A binder for this site on a cupin from Laceyella had two kinds of chemistry to satisfy: the backbone of a β-strand, which needs hydrogen-bond partners, and a broad spread of nonpolar side chains, which need shelter from water. All structures and binding effects described here came from a prediction model, and none was measured in the laboratory.

Target sequence: MRIFRFNTHLVQRIDKFDSHNAFVNPVLSTNGFVQVGCFFVQPSGLIGLHPAVANRLFIVVQGKGWVRSDASAPVFVEMGDVIYWEEGEWHEVGSDDGMMAFVVEGKTVNPGKFSLVAQK

Starting design, a 71-residue minibinder: SNGTYVYLERKLLKKGAIWTLKIEDDDGNQIILVIYPANDEDGDMFAEVYEVDSDEEEQEVVDSIVDEVEN

The predicted pose of the binder on its target:
């Protein structure tokens, strides 16, 4: 058993993809199966448009923001929402008021069935 | 491993949501990440990582954390 505390304190700034006011805390990496990170998108923050390097689940655990695919208008998201992108899918994430999300990324990552409704 | 499966569950409690992320391989090995509120003014979250051998062991871990959050 290992216990980690994730603060609102910033660990790594995201400088790629014209991003600003966005930060990531690496959480875990399995032996090439899955990577998990905790993302902080501060107020007026942006993780700029880029292709997913693998299948990606974006799990909003705190706050609210928006997501979009390449050609689409932004879609509002909030705590309780789970967004899934396939490998190679272009996407962009932002927040006016701040958002915390966990991201699960991996070649075979796939959302399972849940007792709670995930909106797609 | 081929066929890595990822499952997500959310439980809504009075003090906030608990998220369980389960990563399961074809051999039945499971890593679970349980994410829950720290109940502080800064909005901090705890994340606990467990290696479990069964769904029963996963449920024991999740139940323990639910009790901790609720009490």
């Amino acid at each position: 058993m290992r216990i980690f505390r994730f603060n609102t304190h910033l660990v790594q700034r995201i400088d790629k993809f014209d991003s600003h006011n966005a930060f990531v805390n690496p959480v875990l990496s399995t032996n090439g199966f899955v990577q998990v990170g905790c993302f902080f998108v501060q107020p007026s923050g942006l993780i700029g448009l880029h292709p997913a390097v693998a299948n990606r689940l974006f799990i909003v655990v705190q706050g609210k923001g928006w997501v979009r695919s390449d050609a689409s208008a932004p879609v509002f998201v909030e705590m309780g929402d789970v967004i899934y992108w396939e490998e190679g899918e272009w996407h962009e994430v932002g927040s006016d008021d701040g958002m915390m999300a966990f991201v699960v990324e991996g070649k075979t990552v796939n959302p399972g069935k849940f007792s709670l409704v995930a909106q797609k | 491993s081929n066929g890595t499966y990822v499952y997500l569950e959310r439980k809504l409690l009075k003090k906030g949501a608990i998220w369980t992320l389960k990563i399961e391989d074809d051999d039945g090995n499971q890593i679970i990440l349980v994410i829950y509120p720290a109940n502080d003014e800064d909005g901090d979250m705890f994340a606990e990582v467990y290696e479990v051998d069964s769904d029963e062991e996963e449920q024991e871990v999740v139940d323990s954390i639910v009790d901790e959050v609720e009490n």

The binder's fourth strand paired with the backbone of target R2, F4 and F6, while side chains from its other strands covered target residues including I59, V61, F102 and V104. Each mutant was made from the best design so far, called the baseline, and compared with it. Edits were carried forward only when they produced a new baseline.

L8->N + V49->Q gave much lower predicted affinity. Binder L8 had rested on target I59 and F114, and binder V49 on target F4 and L28. The mutant had no reliable pose, but placing polar amides on two nonpolar patches probably cost hydration without supplying new partners.

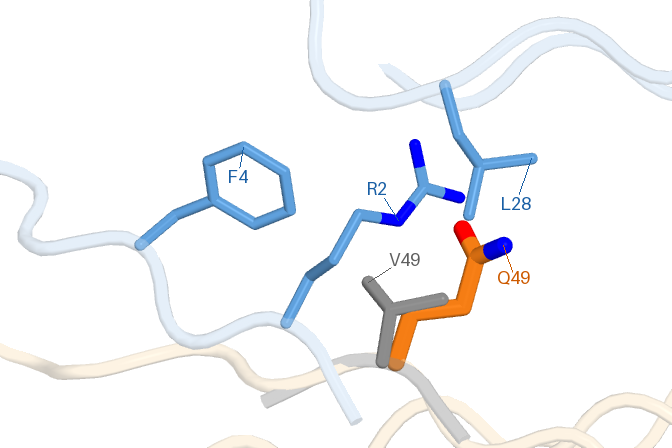
V49->Q laid onto the earlier pose near target R2, F4 and L28, with the old side chain gray, the new one orange and target residues blue. Here and below, any dashes link polar atoms that lie close in one sampled model; the text goes by what most predictions agree on, which may be fewer bonds.

S1->D + D44->S left predicted affinity about the same. Binder position 1, in a loop, made no lasting contact in either form. In the fourth strand, D44 had touched target N7 and hydrogen-bonded to the backbone of target T8, whereas serine bonded to N7. One polar contact may have replaced another, although binder V49 also lost its pairing with target R2.

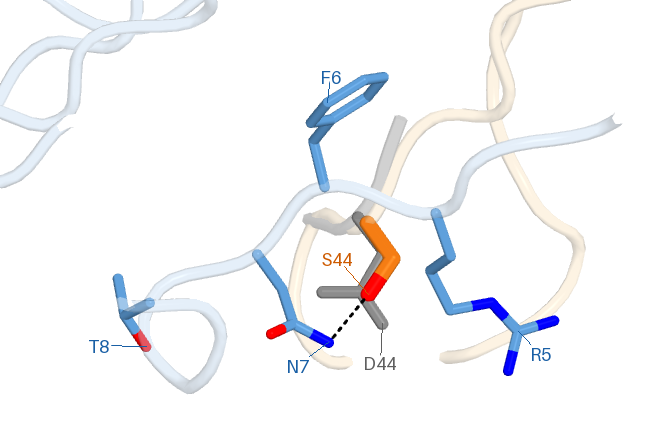
D44->S beside target F6, N7 and T8.

D42->N + D44->A was predicted to impair binding, and no dependable pose emerged. Binder loop residue D42 had only grazed target T8. Unlike aspartate or serine, alanine at 44 offered no side-chain hydrogen bond, a plausible cause that could not be separated from the edit at 42.

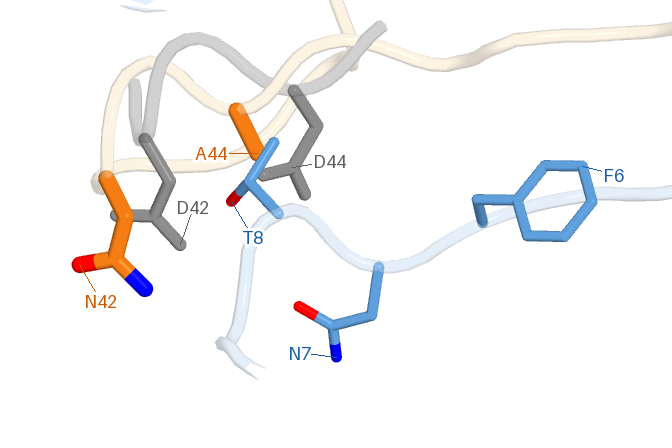
D44->A and D42->N near target F6, N7 and T8.

With W19->F + Q30->K, the modelled interface improved, and this mutant became the baseline. In the binder's second strand, W19 had lain against target I59, V61 and G80; phenylalanine kept V61 and G80 and traded I59 for M79. Binder position 30 had no persistent contact before or after. The smaller ring may have sat more comfortably, but neither edit was tested alone.

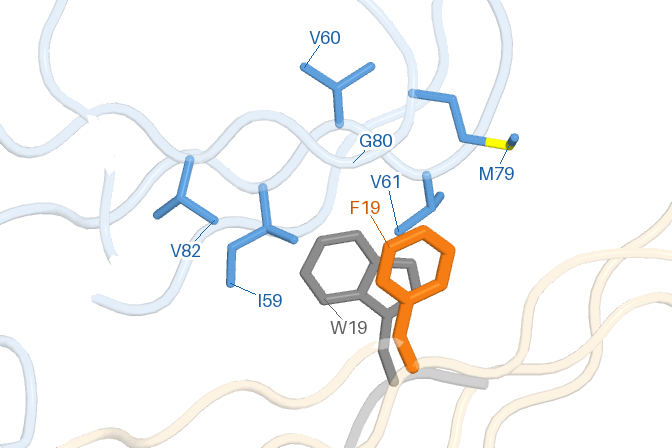
W19->F among target I59, V61, M79 and G80.

Predicted affinity was lower for M45->Y + E48->K, both in the fourth strand. Binder M45 had contacted target V61 and M100; tyrosine kept M100 and formed a backbone bond with target F6, but left V61. Lysine at 48 added target M1 to the existing contact with target I3. Binder D40 and D44 gained salt bridges to target R5, while binder L33 and A47 lost target F102. The lost nonpolar packing may have outweighed the polar gains.

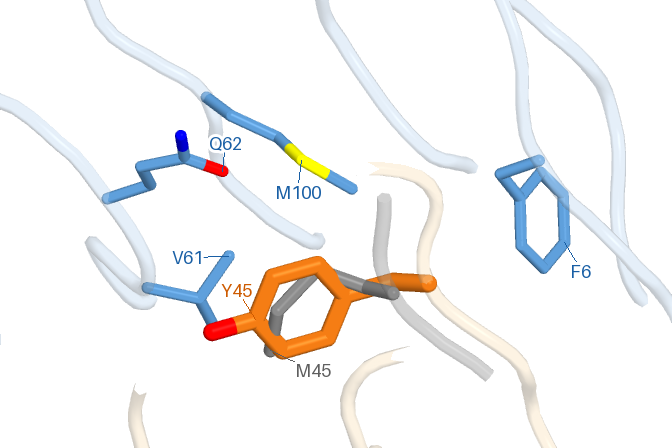
M45->Y with target F6, V61, Q62 and M100.

E9->A + L21->M was predicted to impair binding severely and yielded no trustworthy pose. Binder E9 had made no regular contact, whereas L21, in the second strand, had sat on target I59 and V104. Methionine is also nonpolar, so leucine's branched shape may have mattered, though an indirect role for E9 remained possible.

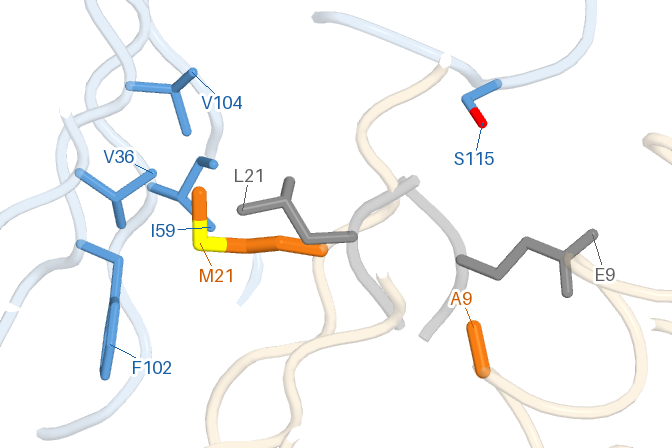
L21->M and E9->A laid onto the earlier pose near target I59, F102, V104 and S115.

The modelled interface deteriorated sharply with F19->W + I23->E, and the binder could not be placed with confidence. Binder F19 had covered target V61, M79 and G80, but tryptophan there had already been accommodated in the starting design. The likelier cause was therefore the charge introduced at binder position 23, where isoleucine had met nonpolar target V34.

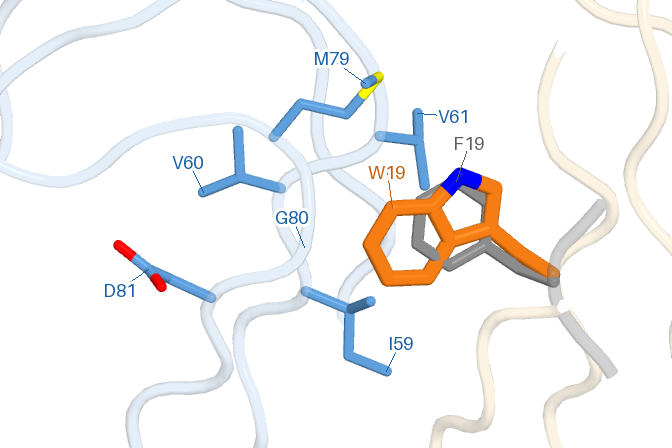
F19->W laid onto the earlier pose beside target V61, M79 and G80.

L8->H + A47->M lowered predicted affinity. Histidine at binder position 8 moved from target I59 to V82. Methionine at 47 retained alanine's backbone pairing with target F4 and its contacts with target F6 and F102, and added packing against target F4 and V27. However, binder L21 lost target V104 and binder L33 lost target F102, suggesting that the bulkier residue, the more polar one, or both had displaced neighbouring packing.

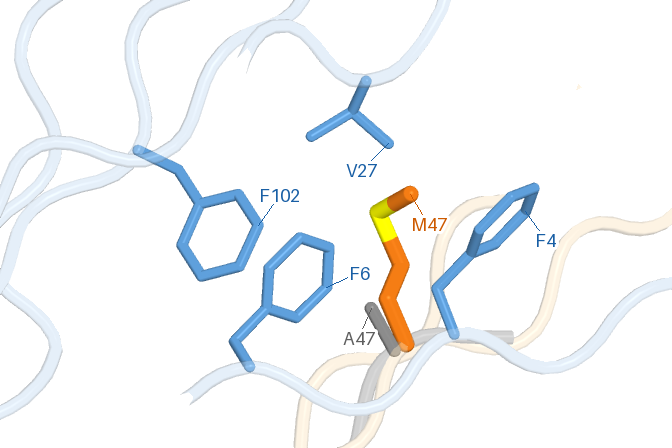
A47->M among target F4, F6, V27 and F102.

F46->Q + A47->Q was predicted to impair binding, with no well-defined pose. Binder F46 had lain along target R5, and A47 had faced the rings of target F6 and F102. Glutamine at 47 would bring both bulk and polarity to that aromatic patch, though the loss of F46 could also have contributed.

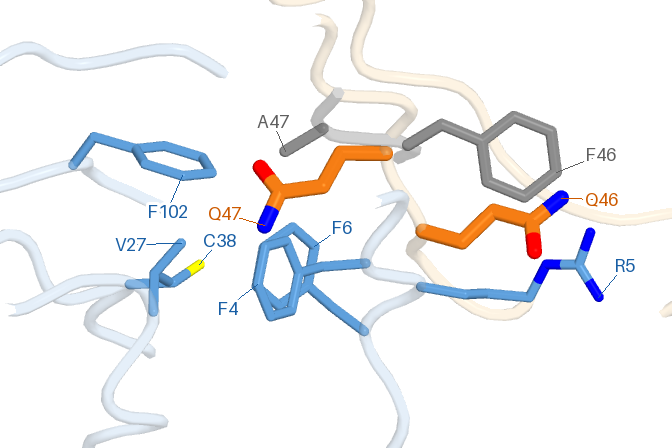
A47->Q and F46->Q laid onto the earlier pose near target F4, R5, F6 and F102.

For Y7->F + L8->H, predicted affinity was far lower and the pose was uncertain. In the binder's first strand, Y7 had touched target G112 and K113, and L8 had touched target I59. A polar residue at 8 had again accompanied a loss, consistent with a nonpolar environment, but removal of the tyrosine hydroxyl was not tested separately.

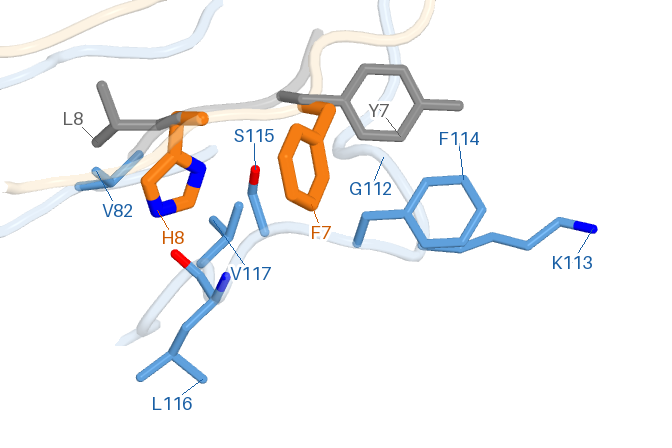
Y7->F and L8->H laid onto the earlier pose near target V82, G112, K113 and F114.

P37->V + E51->D was predicted to improve binding greatly and became the new baseline. Neither original residue had held a steady contact. Valine, in the third strand, now packed against target V61, while aspartate, in the fourth, formed both backbone pairing and a salt bridge with target R2. The pairing had shifted by two residues, so that binder V49 now faced target F4 and binder A47 faced target F6. Binder T4 and I23 also gained target F33. Replacing proline, which lacks a backbone NH, with strand-favoring valine may have enabled this arrangement, but the two edits came together.

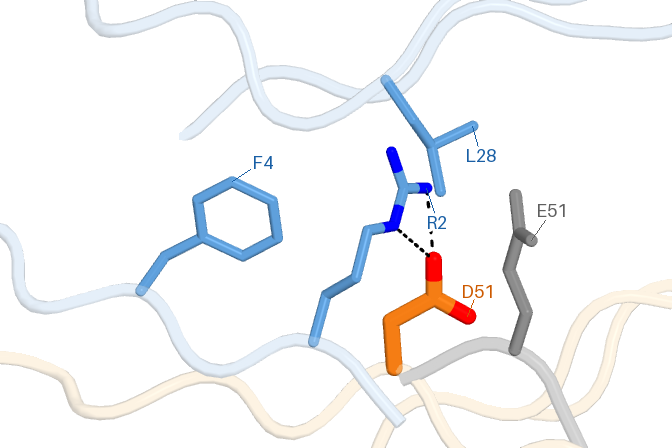
E51->D near target R2, F4 and L28, with the old binder laid onto the new pose.

F19->L + A47->V caused the modelled interface to deteriorate markedly. Leucine at binder position 19 kept target V61 but no longer reached M79. Valine at 47 preserved the backbone bond to target F6 and the contacts with target M100 and F102, and added packing on F6. Elsewhere, binder L21 lost target V104 and binder A38 lost its hydrogen bond to target Q62. Reduced coverage at 19 and crowding at 47 were both plausible explanations.

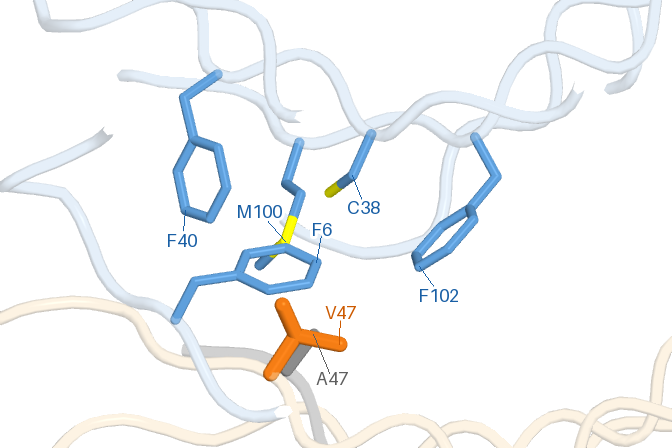
A47->V against target F6, M100 and F102.

S1->Q + L8->A had little effect on predicted affinity. Binder position 1 remained out of steady contact. Alanine at 8 gave up target I59, kept target F114 and formed backbone hydrogen bonds with target K113 and S115. These bonds may have offset the smaller side chain, suggesting that leucine's bulk was dispensable in this baseline.

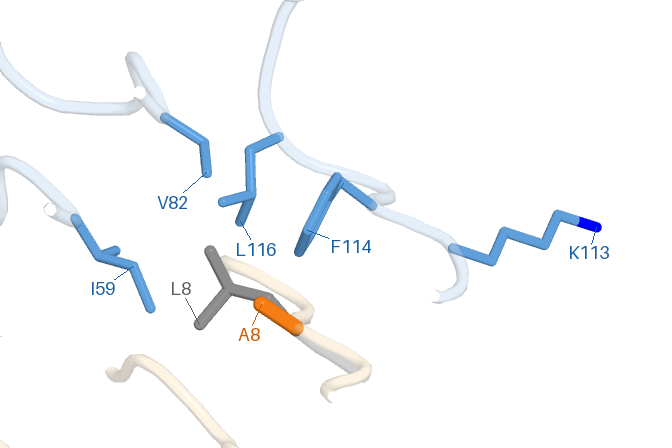
L8->A near target I59, K113 and F114.

Predicted affinity fell steeply with L21->K + L33->M, for which no credible pose was found. Binder L21 had covered target I59 and V104, and L33, in the third strand, had contacted target L28. Burying a lysine charge against aliphatic residues was the more obvious liability, although the methionine was not cleared of a role.

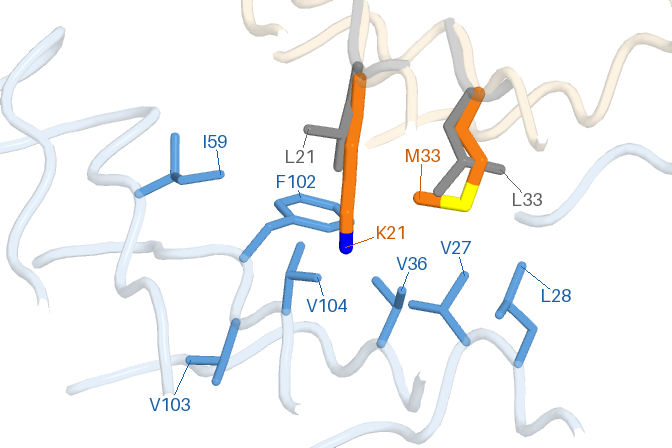
L21->K and L33->M laid onto the earlier pose near target L28, I59, F102 and V104.

The modelled interface was essentially unchanged by F46->M + V61->L. Binder position 46 lost its packing on target R5, with methionine only brushing target F6, Q62 and M100. Position 61, in the binder's helix, skimmed target M1 with either side chain. The aromatic contact with R5 thus appeared to contribute little.

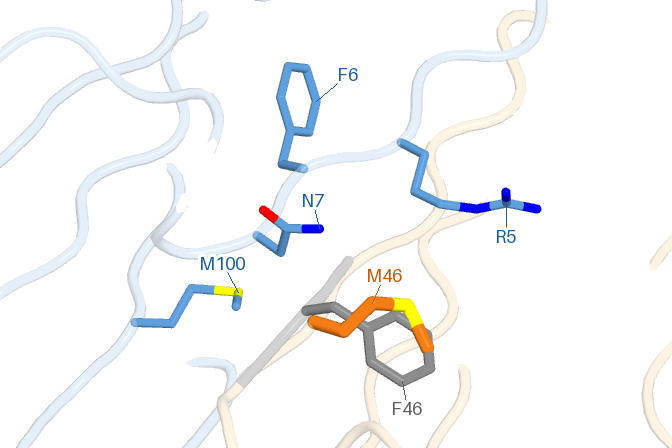
F46->M beside target R5, F6 and M100.

L8->F + F19->W produced no appreciable change in predicted affinity. Phenylalanine at binder position 8 kept target F114 and exchanged I59 for V82. Tryptophan at 19 retained target V61 and M79, added I59 and G80, and hydrogen-bonded to the backbone of V61, while binder L21 lost target V104. Either aromatic residue seemed acceptable at 19, which cautioned against crediting the earlier gain to phenylalanine alone.

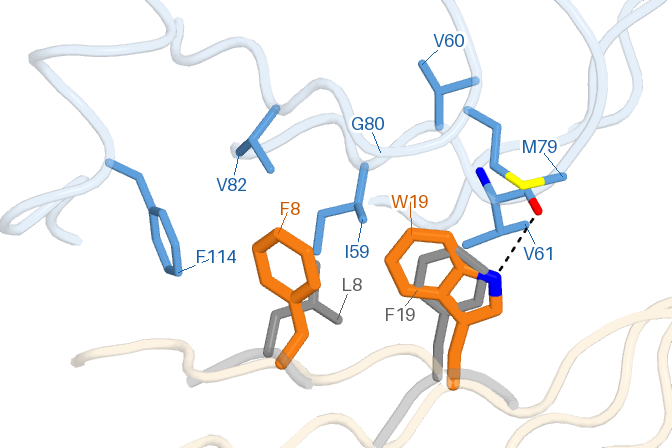
F19->W and L8->F with target I59, V61, M79, V82 and F114.

F19->M + I35->Y was predicted to impair binding strongly. Methionine at binder position 19 kept target V61 but swapped M79 for F102, which binder position 35 touched both before and after. Binder R10 lost its hydrogen bond to target M79, V37 lost target V61, and A38 lost target Q62. The missing ring at 19 or the larger, hydroxyl-bearing one at 35 may have unseated this region.

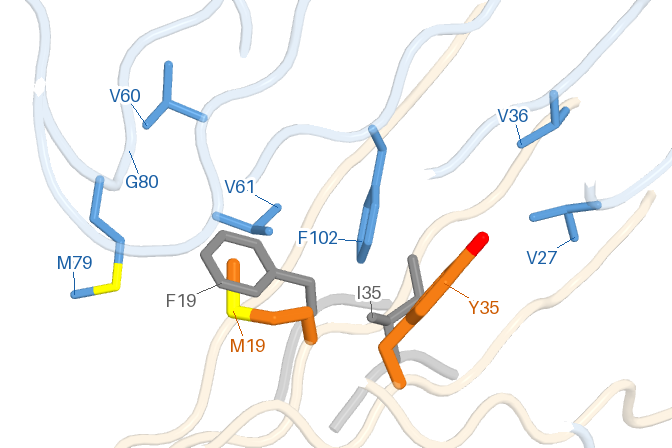
F19->M and I35->Y near target V61, M79 and F102.

After R10->H + D51->E, predicted affinity was comparable to the baseline. Binder R10 had hydrogen-bonded to the backbone of target M79, whereas histidine merely approached target G80. Glutamate at 51 preserved the backbone pairing and salt bridge with target R2, although binder D53 lost its bond to target M1. Since either acid served, P37->V became the likelier source of the earlier large gain, though it was never isolated.

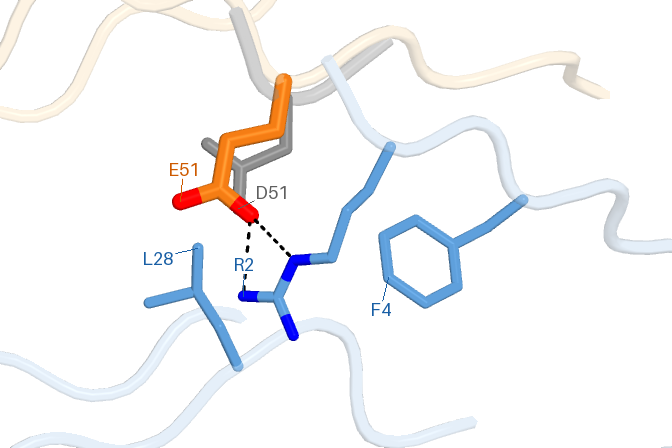
D51->E beside target R2, F4 and L28.

The best design overall carried W19->F + Q30->K + P37->V + E51->D. Its predicted affinity was much higher than that of the starting design, and its interface was modelled with confidence.

Final sequence: SNGTYVYLERKLLKKGAIFTLKIEDDDGNKIILVIYVANDEDGDMFAEVYDVDSDEEEQEVVDSIVDEVEN

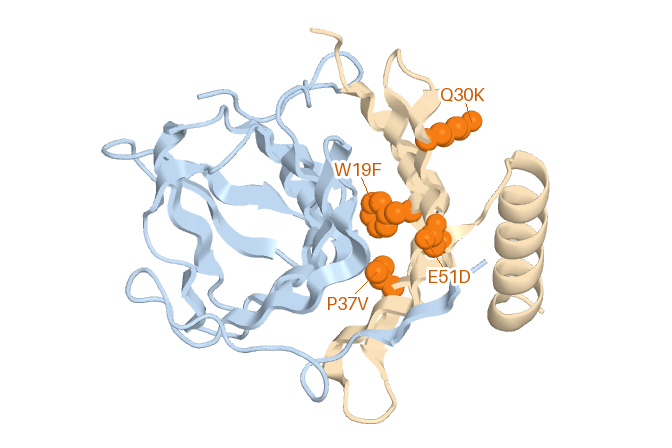
The final complex, with the target pale blue, the binder pale orange and side chains that differ from the start as orange spheres.

Overall, the predictions favored a binder strand pairing through positions 47, 49 and 51 with target F6, F4 and R2, with alanine at 47, valine at 49 and either acid at 51. Beside it, they favored continuous nonpolar cover: valine rather than proline at binder position 37 against target V61, an aromatic ring at 19 over target V61 and M79, leucine at 21 on target I59 and V104, and isoleucine at 23 on target F33 and V34. Binder L33, I35 and M45 completed this surface against target L28, F102 and M100, respectively. Binder position 8 accepted small or large nonpolar residues, while positions 1, 10, 46 and 61 tolerated the replacements tried.

Because edits came in pairs, these assignments remained inferences. The changes the predictions disfavored were polar or charged side chains at binder positions 8, 21, 23 and 49, residues larger than alanine at 47, loss of the ring at 19, and tyrosine at 35 or 45.